Student: The target is a bacterial rhodanese domain-containing protein: MEFEITVIEAFERMQKSEELQLLDLRPAQDFQKKSIPGFVNLPMSELSAELGQLGGKKTTLLLCEDGSKSHQARVLLEACGYPSLVIRGGMKDWEGIIEPALGDI

The starting binder is an antibody Fv, numbered sequentially along each chain: VH: EVQLQQSGPELEKPGASVKISCMASGYTSTAVLYNWVKQSNGKSLEWIGNIYTGNDNIRYNQKFKDKATLTVDKSSSTAYMQLKSLTSEDSAVYYCARMDFDGEDGDPMEYWGQGTSVTVSS VL: DIVMTQSPATLSVTPGDRVSLSCRASQSVGLDLHWYQQKSHESPRLLIKYASESVIPSRFSGSGSGSDFTLSINSVEPEDVGVYYCQNLGRTPYTFGSGTKLEIK

Structure prediction before any mutation:
Amino acid sequence: MEFEITVIEAFERMQKSEELQLLDLRPAQDFQKKSIPGFVNLPMSELSAELGQLGGKKTTLLLCEDGSKSHQARVLLEACGYPSLVIRGGMKDWEGIIEPALGDI
Amino acid sequence: EVQLQQSGPELEKPGASVKISCMASGYTSTAVLYNWVKQSNGKSLEWIGNIYTGNDNIRYNQKFKDKATLTVDKSSSTAYMQLKSLTSEDSAVYYCARMDFDGEDGDPMEYWGQGTSVTVSS
Amino acid sequence: DIVMTQSPATLSVTPGDRVSLSCRASQSVGLDLHWYQQKSHESPRLLIKYASESVIPSRFSGSGSGSDFTLSINSVEPEDVGVYYCQNLGRTPYTFGSGTKLEIK
């Protein structure tokens, strides 16, 4: 049972119309400058106070800048009963891997 | 700044129950994660379970699910662990450890109580 | 259950030495690993969270991911005497290693 998925795996699951909850844990400033369509911003600093807004049993995909903060959030979400996965490498990997691949199309 | 004060030592006979308290003081959040840990004489630590105070969700180590019951009293910022049907195998030091998620920049902070010694006569 | 194997069991050192403590997980835990210090008659204290994030800027650093992790002490001081534990936070139960005892020669 994995704790993480790659940005490629996340992209593929997002394309399949899978019932996912997509959270961007970055500060609001960073989200406003650049975000991935379908992601909702819930900054790490607000996460514990806003957990009641999360969808019940959907798997949550957690995005941060480089993947490290998402591991902390995963521990909290699992303790609360919310299944979650870390997007490995976060926004940096998305920008480095997914965005160039989309440009080839 | 957050301090966790656990209840005092317990000396009990086999078959009894004890309830250990863990009271938080100082600046505290109301939505936190309490973990409970057992340490037997000179042995490694064992995770018992946790309780999240935001929605009262509880997770147990299956080894302890029929031994321990975790609760919280949010109004007094106190977490509890009850151990039932005590045997000599339950003699140990029990810790509460609390993770707060409202630290600087959302960074989690973790605090430990001083431990509670439970001794079960053989 | 994930078994956390620590080595060596005891490490005797001279002040000023640079030392490394090993922790191996029987299954991958990603980055979900904490390191603790426990001094005699005290509760454990969190030193490193999520494999490499130092709780307090100090002589302690953590590295590794997946199943192989290292705690490094840059220059050992007499107050570092104690037992060091790693803990799995990837999968319940959140198991601890058996510890490495650090001693001064």
């Amino acid at each position: 049972m994995e704790f993480e998925i790659t940005v490629i795996e996340a992209f593929e699951r997002m394309q399949k119309s899978e019932e996912l909850q997509l959270l961007d844990l970055r500060p609001a400033q960073d989200f406003q400058k650049k975000s991935i369509p379908g992601f909702v911003n819930l900054p790490m600093s607000e996460l514990s106070a806003e957990l009641g807004q999360l969808g019940g049993k959907k798997t949550t995909l957690l995005l941060c800048e480089d993947g490290s903060k998402s591991h902390q959030a995963r521990v909290l979400l699992e303790a609360c009963g919310y299944p979650s996965l870390v997007i490995r490498g976060g926004m940096k990997d998305w920008e480095g891997i997914i965005e160039p691949a989309l440009g080839d199309i | 700044e957050v301090q966790l004060q656990q209840s005092g030592p317990e000396l009990e006979k086999p078959g009894a129950s004890v309830k250990i308290s863990c009271m938080a003081s100082g600046y505290t959040s109301t939505a936190v994660l309490y973990n409970w840990v057992k340490q037997s004489n000179g042995k490694s630590l064992e995770w018992i379970g946790n309780i999240y105070t935001g929605n009262d969700n509880i997770r147990y180590n299956q080894k302890f699910k029929d031994k321990a019951t975790l609760t919280v009293d949010k109004s007094s910022s106190t977490a509890y662990m009850q151990l039932k049907s005590l045997t000599s195998e339950d003699s140990a030091v029990y810790y509460c450890a609390r993770m707060d998620f409202d630290g600087e920049d959302g960074d989690p902070m973790e605090y430990w109580g001083q431990g509670t010694s439970v001794t079960v006569s053989s | 259950d994930i078994v956390m194997t620590q080595s060596p069991a005891t490490l005797s050192v001279t002040p000023g030495d640079r030392v490394s403590l090993s922790c191996r997980a029987s299954q991958s835990v990603g980055l979900d690993l904490h390191w603790y210090q426990q001094k005699s008659h005290e509760s454990p204290r969190l030193l490193i969270k999520y494999a490499s994030e130092s709780v307090i800027p100090s002589r302690f650093s953590g590295s590794g991911s997946g199943s192989d992790f290292t705690l490094s002490i840059n220059s050992v001081e007499p107050e570092d005497v104690g037992v060091y534990y790693c803990q799995n936070l990837g999968r319940t139960p959140y198991t601890f290693g058996s510890g490495t005892k650090l001693e001064i020669k």

How does it sit?

Tutor: Every structure here, like every gain, loss or tie, is computed rather than measured. The Fv straddles the target helix running through His71 to Cys80. Heavy-chain Leu33, Tyr52 and Phe101 cover a nonpolar patch made of target Leu51, Leu76, Ala79 and Cys80. The light chain meets target His71, Gln72 and Val75, and light-chain Asp32 forms a salt bridge with target Arg74. This design is our first reference.

Student: What happens with heavy-chain p.Phe101Tyr in CDR-H3 and light-chain p.Asp32Leu in CDR-L1?

Tutor: A large predicted loss, with no reliable placement on the target. Leucine cannot replace the aspartate's salt bridge to target Arg74 or hydrogen bond to His71, while tyrosine adds a hydroxyl to a ring that lay against target Leu76. Either could be costly.

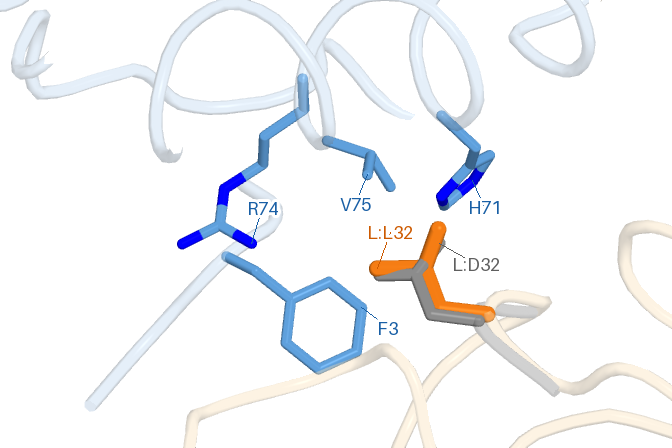
Light-chain p.Asp32Leu near target His71 and Arg74, with the old side chain gray, the new one orange and target residues blue. Only one of the repeated predictions is pictured each time, with dashes for its possible hydrogen bonds; the text follows the consensus of the predictions, so the two can differ.

Student: And heavy-chain p.Tyr52Arg in CDR-H2 with light-chain p.Val29Ile in CDR-L1?

Tutor: The variant scores far below the reference, and its position is uncertain. The tyrosine covered target Leu51, Leu76 and Cys80, plausibly a poor place for a charge. The valine only grazed target Phe3, though its edit may contribute.

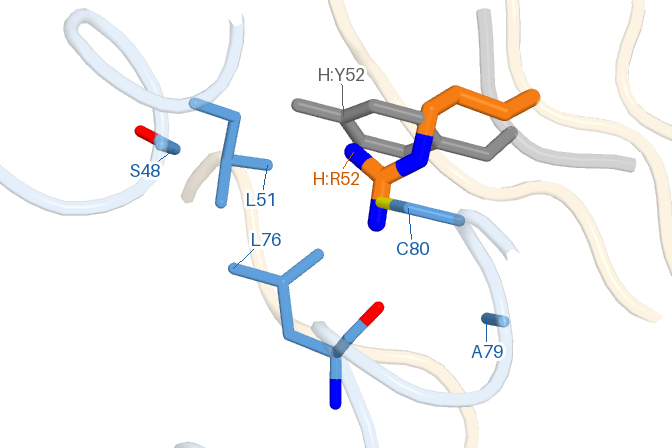
Heavy-chain p.Tyr52Arg, overlaid on the earlier pose, near target Leu51, Leu76 and Cys80.

Student: What about heavy-chain p.Arg59Ser in CDR-H2 and light-chain p.Tyr50Val in CDR-L2?

Tutor: Predicted affinity increases, so this becomes the reference. Serine gives up the arginine's hydrogen bond to the target Glu78 backbone. Valine keeps the tyrosine's contacts with target His71 and Gln72 but loses Val75. Meanwhile, heavy-chain Ala31 reaches target Ala49, and heavy-chain Tyr52 trades target Leu76 for a hydrogen bond to the target Gly52 backbone. Smaller side chains may let the Fv settle differently, but neither edit is isolated.

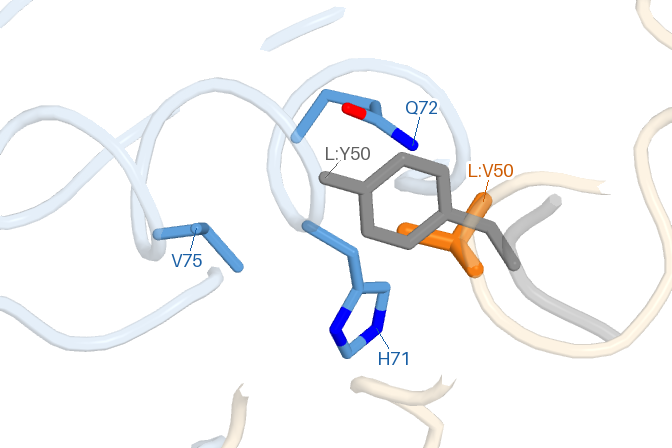
Light-chain p.Tyr50Val beside target His71, Gln72 and Val75.

Student: How do heavy-chain p.Leu33Val in CDR-H1 and light-chain p.Pro93Gly in CDR-L3 fare?

Tutor: They give a predicted gain and are carried forward. Valine keeps target Ala79 but loses the leucine's reach to Leu76. Neither proline nor glycine touches the target consistently. The pose shifts, bringing light-chain Ile2, Val29 and Asp32 against target Phe3, while heavy-chain Ala31 and Tyr52 lose their recent contacts. Glycine's flexibility might permit that shift, though the credit cannot be divided.

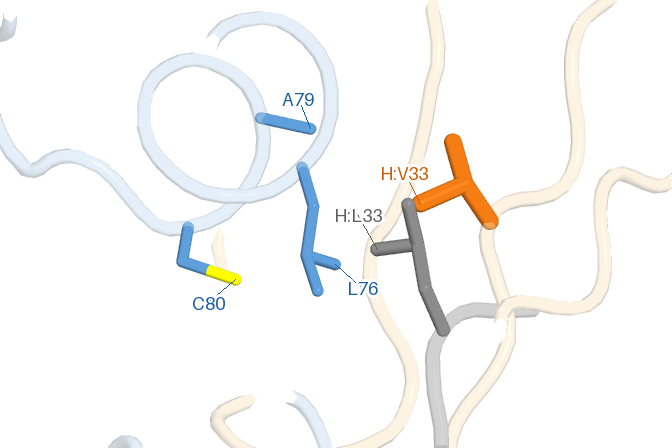
Heavy-chain p.Leu33Val near target Leu76, Ala79 and Cys80.

Student: What of p.Val33Pro and p.Tyr52Lys, both heavy-chain?

Tutor: Predicted affinity decreases sharply, and no dependable pose emerges. Lysine puts a charge where the ring met target Leu51, Leu76 and Cys80. Proline replaces the valine touching target Ala79 and may also distort CDR-H1.

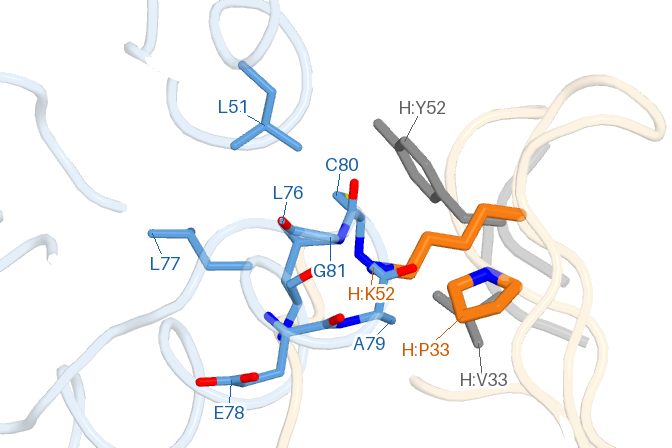
Heavy-chain p.Tyr52Lys and p.Val33Pro, overlaid on the earlier pose, near target Leu51, Leu76 and Ala79.

Student: And heavy-chain p.Phe101Ala with p.Asp105Gly, both in CDR-H3?

Tutor: The pair is predicted to be harmless but no better, so the reference stays. Alanine still touches target Leu76, and its backbone hydrogen-bonds to target Ser48. Glycine, like the aspartate, only skims the surface. Heavy-chain Met99 also reaches target Leu76, perhaps compensating for the missing ring, while heavy-chain Pro108 leaves target Gln72.

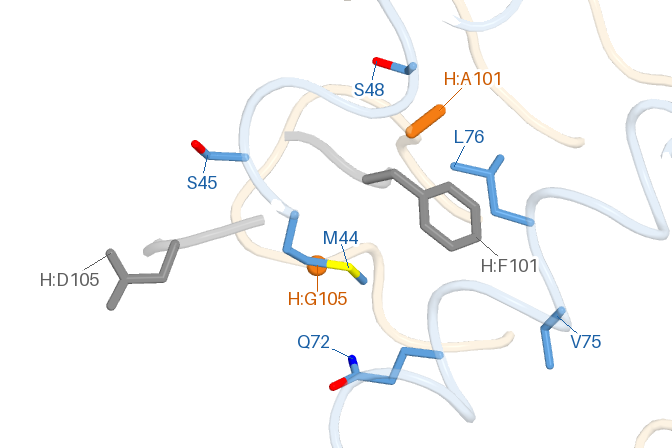
Heavy-chain p.Phe101Ala and p.Asp105Gly near target Met44, Ser48 and Leu76.

Student: What comes of heavy-chain p.Val33Leu with light-chain p.Glu53Gln in CDR-L2?

Tutor: This variant is superior by the score and becomes the reference. The restored leucine touches target Ala79, as valine did. The glutamate merely brushed target Gln72, whereas glutamine hydrogen-bonds to target Ser68. A neutral amide that can both donate and accept may suit this polar spot, although the leucine could also help.

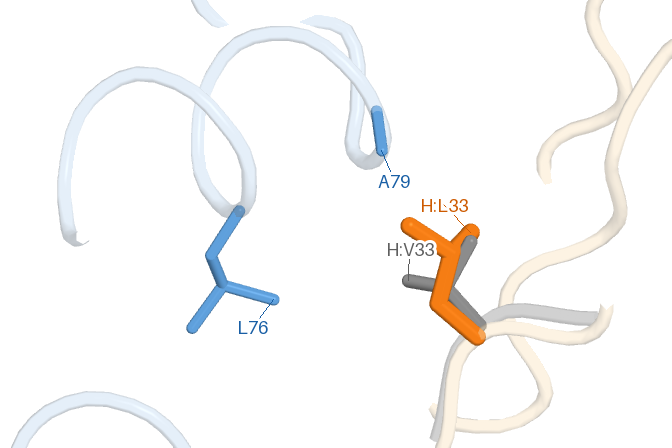
Heavy-chain p.Val33Leu beside target Leu76 and Ala79.

Student: How about heavy-chain p.Phe101Tyr with p.Pro108Leu, also in CDR-H3?

Tutor: They are predicted to be very harmful. Tyrosine extends beyond target Leu76 to Met44, Leu47, Gln72 and Ala73, adding hydrogen bonds to the helix backbone. Leucine keeps the proline's contact with target Gln72 and adds Val75. But the pose moves: heavy-chain Leu33 leaves target Ala79, and heavy-chain Asn55 loses its bond to the target Cys80 backbone. The local additions seem to disturb the wider fit.

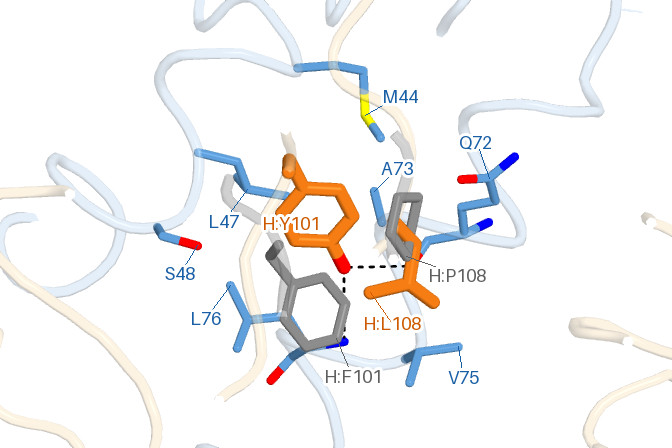
Heavy-chain p.Phe101Tyr and p.Pro108Leu near target Met44, Gln72, Val75 and Leu76.

Student: And light-chain p.Leu89Phe with p.Tyr94Asn, both in CDR-L3?

Tutor: The result is far inferior by the score. Phenylalanine keeps target Val75 and reaches Ala79, but the leucine's backbone hydrogen bond to target Arg74 disappears. Asparagine loses the tyrosine's faint touch on target Val75. The Fv shifts, taking heavy-chain Leu33 and Asn57 out of their interactions with target Ala79, so the new ring may crowd the helix.

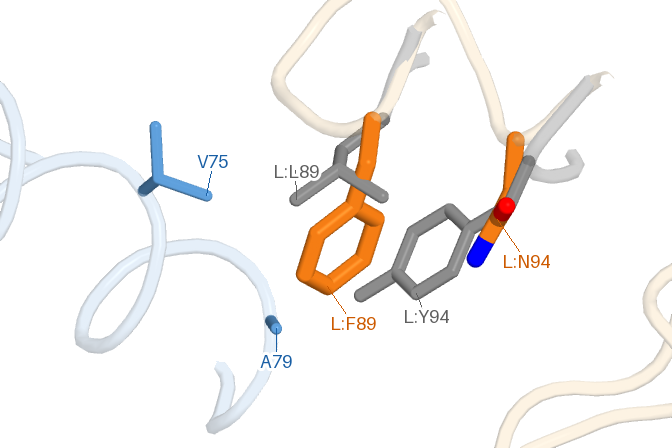
Light-chain p.Leu89Phe and p.Tyr94Asn near target Val75 and Ala79, with the old binder overlaid on the new pose.

Student: What about heavy-chain p.Pro108Asn and light-chain p.Gly90His in CDR-L3?

Tutor: Predicted affinity decreases greatly. Asparagine hardly reaches target Gln72, on which proline rested. Histidine presses against target Phe3, which glycine only skirted, but neighbouring light-chain Arg91 loses its hydrogen bonds with target Glu2. The added bulk may dislodge the loop from the target's N-terminus.

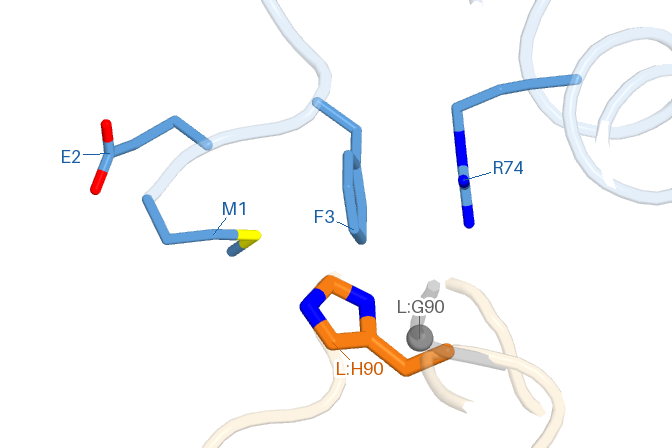
Light-chain p.Gly90His near target Glu2, Phe3 and Arg74.

Student: And heavy-chain p.Gly106Lys in CDR-H3 with light-chain p.Leu31Ala in CDR-L1?

Tutor: This scores below the reference. Lysine finds no lasting partner, whereas glycine lay close to target Met44 and Ser45. Alanine still touches target His71 but lacks the leucine's contact with Ser68 and backbone hydrogen bond to His71. Heavy-chain Pro108 and light-chain Val50 also leave target Gln72, suggesting a looser hold on this end of the helix.

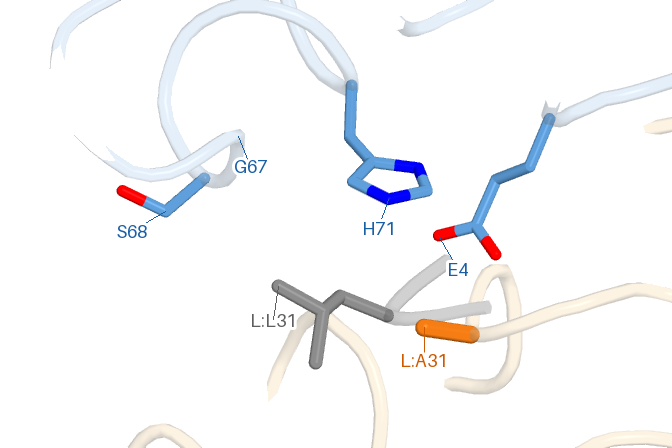
Light-chain p.Leu31Ala beside target Ser68 and His71.

Student: What do heavy-chain p.Phe101Gln and light-chain p.Val29Gln do?

Tutor: They bring a steep predicted loss, leaving the docking unresolved. The phenylalanine rested on target Leu76 and the valine on target Phe3. Polar amides probably suit those greasy surfaces poorly.

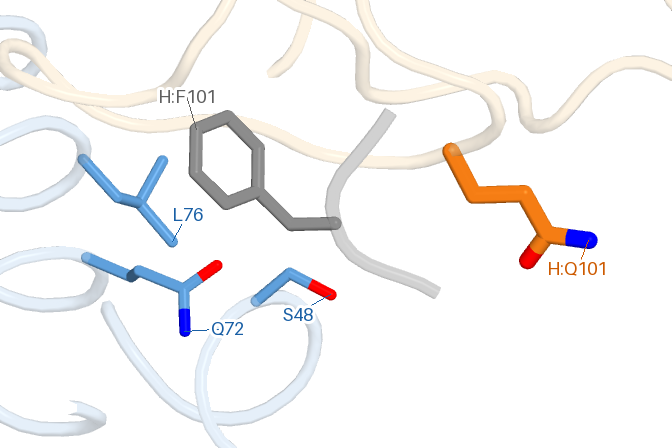
Heavy-chain p.Phe101Gln, overlaid on the earlier pose, near target Ser48, Gln72 and Leu76.

Student: And p.Asp32Val with p.Leu89Met, both light-chain?

Tutor: The variant scores far lower, without a trustworthy pose. Valine, like leucine earlier, cannot form the salt bridge to target Arg74, which suggests the charge matters. Methionine replaces a leucine that touched target Val75 and bonded to Arg74 through its backbone, so both edits could disturb the same site.

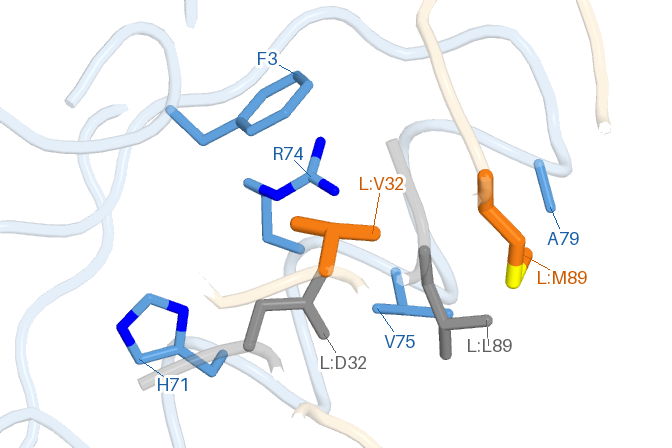
Light-chain p.Asp32Val and p.Leu89Met near target Phe3, Arg74 and Val75.

Student: How about light-chain p.Gly30Leu in CDR-L1 with light-chain p.Tyr94Phe?

Tutor: Predicted affinity decreases steeply, and the placement is unreliable. Glycine only grazed target Glu4 and His71, and tyrosine target Val75, so the contacts explain little. CDR-L1 may need glycine's small size or backbone freedom.

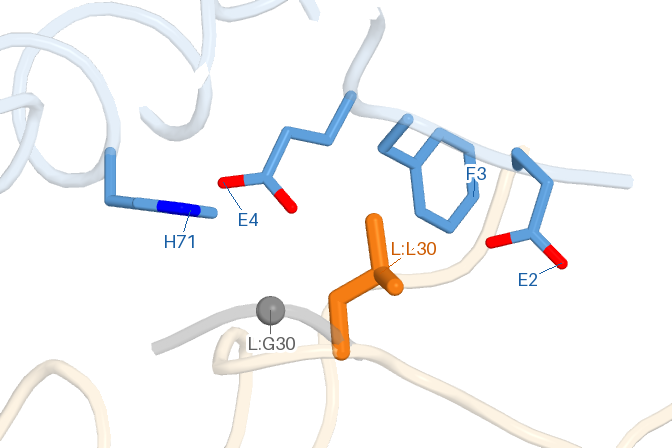
Light-chain p.Gly30Leu near target Phe3, Glu4 and His71.

Student: What about heavy-chain p.Tyr52Asp and p.Asn55Ser, both in CDR-H2?

Tutor: A large predicted loss, with no convincing complex. Aspartate sets a negative charge where the ring covered target Leu51, Leu76 and Cys80, and serine may be too short to keep the asparagine's bond to the target Cys80 backbone. Charges of both signs accompany losses at heavy-chain position 52, though always alongside another edit.

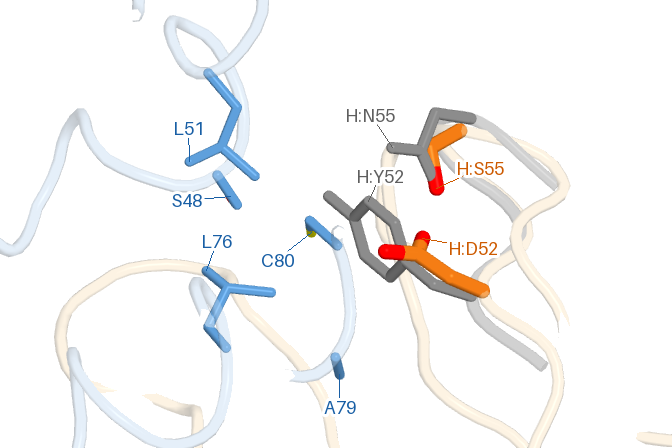
Heavy-chain p.Tyr52Asp and p.Asn55Ser, overlaid on the earlier pose, near target Leu51, Leu76 and Cys80.

Student: Which design comes out best overall?

Tutor: The one carrying heavy-chain p.Arg59Ser and light-chain p.Tyr50Val, p.Glu53Gln and p.Pro93Gly, with heavy-chain Leu33 restored. It scores far above the start, and its predicted interface is confident: VH: EVQLQQSGPELEKPGASVKISCMASGYTSTAVLYNWVKQSNGKSLEWIGNIYTGNDNISYNQKFKDKATLTVDKSSSTAYMQLKSLTSEDSAVYYCARMDFDGEDGDPMEYWGQGTSVTVSS VL: DIVMTQSPATLSVTPGDRVSLSCRASQSVGLDLHWYQQKSHESPRLLIKVASQSVIPSRFSGSGSGSDFTLSINSVEPEDVGVYYCQNLGRTGYTFGSGTKLEIK

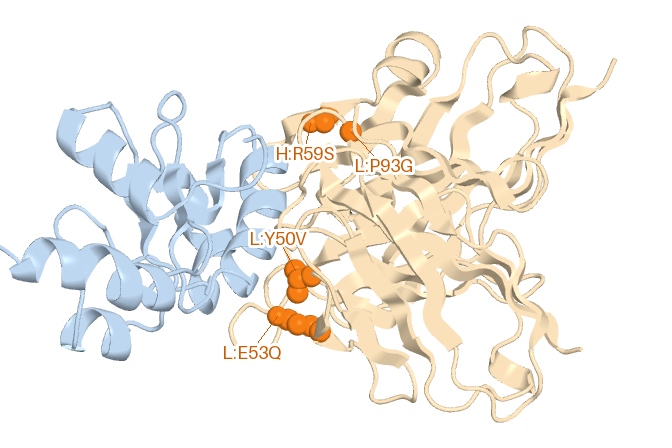
The whole final complex, with the target pale blue, the binder pale orange and side chains that differ from the start as orange spheres.

Student: So what does this target want from a binder?

Tutor: Since the edits come in pairs, single-position preferences are inferences. The predictions favor uncharged cover over target Leu51, Leu76, Ala79 and Cys80: aromatic Tyr52, leucine or valine at 33, and phenylalanine or possibly alanine at 101, all heavy-chain. Heavy-chain Asn55 and Asn57 supply amides for the exposed backbone at the helix's end.

On the light chain, they favor acidic Asp32 for target Arg74, Leu89 against target Val75, Val29 against target Phe3, and Arg91 bonding to target Glu2 and pairing with Glu78. Light-chain Leu31, compact Val50 and neutral Gln53 hold the area around target Ser68, His71 and Gln72.

They disfavor charge at heavy-chain 52, polar groups at heavy-chain 101, replacing heavy-chain Pro108 or light-chain Asp32, and bulk in place of light-chain Gly30 or Gly90. Extra local contacts are not favored when they pull the Fv away from these anchors.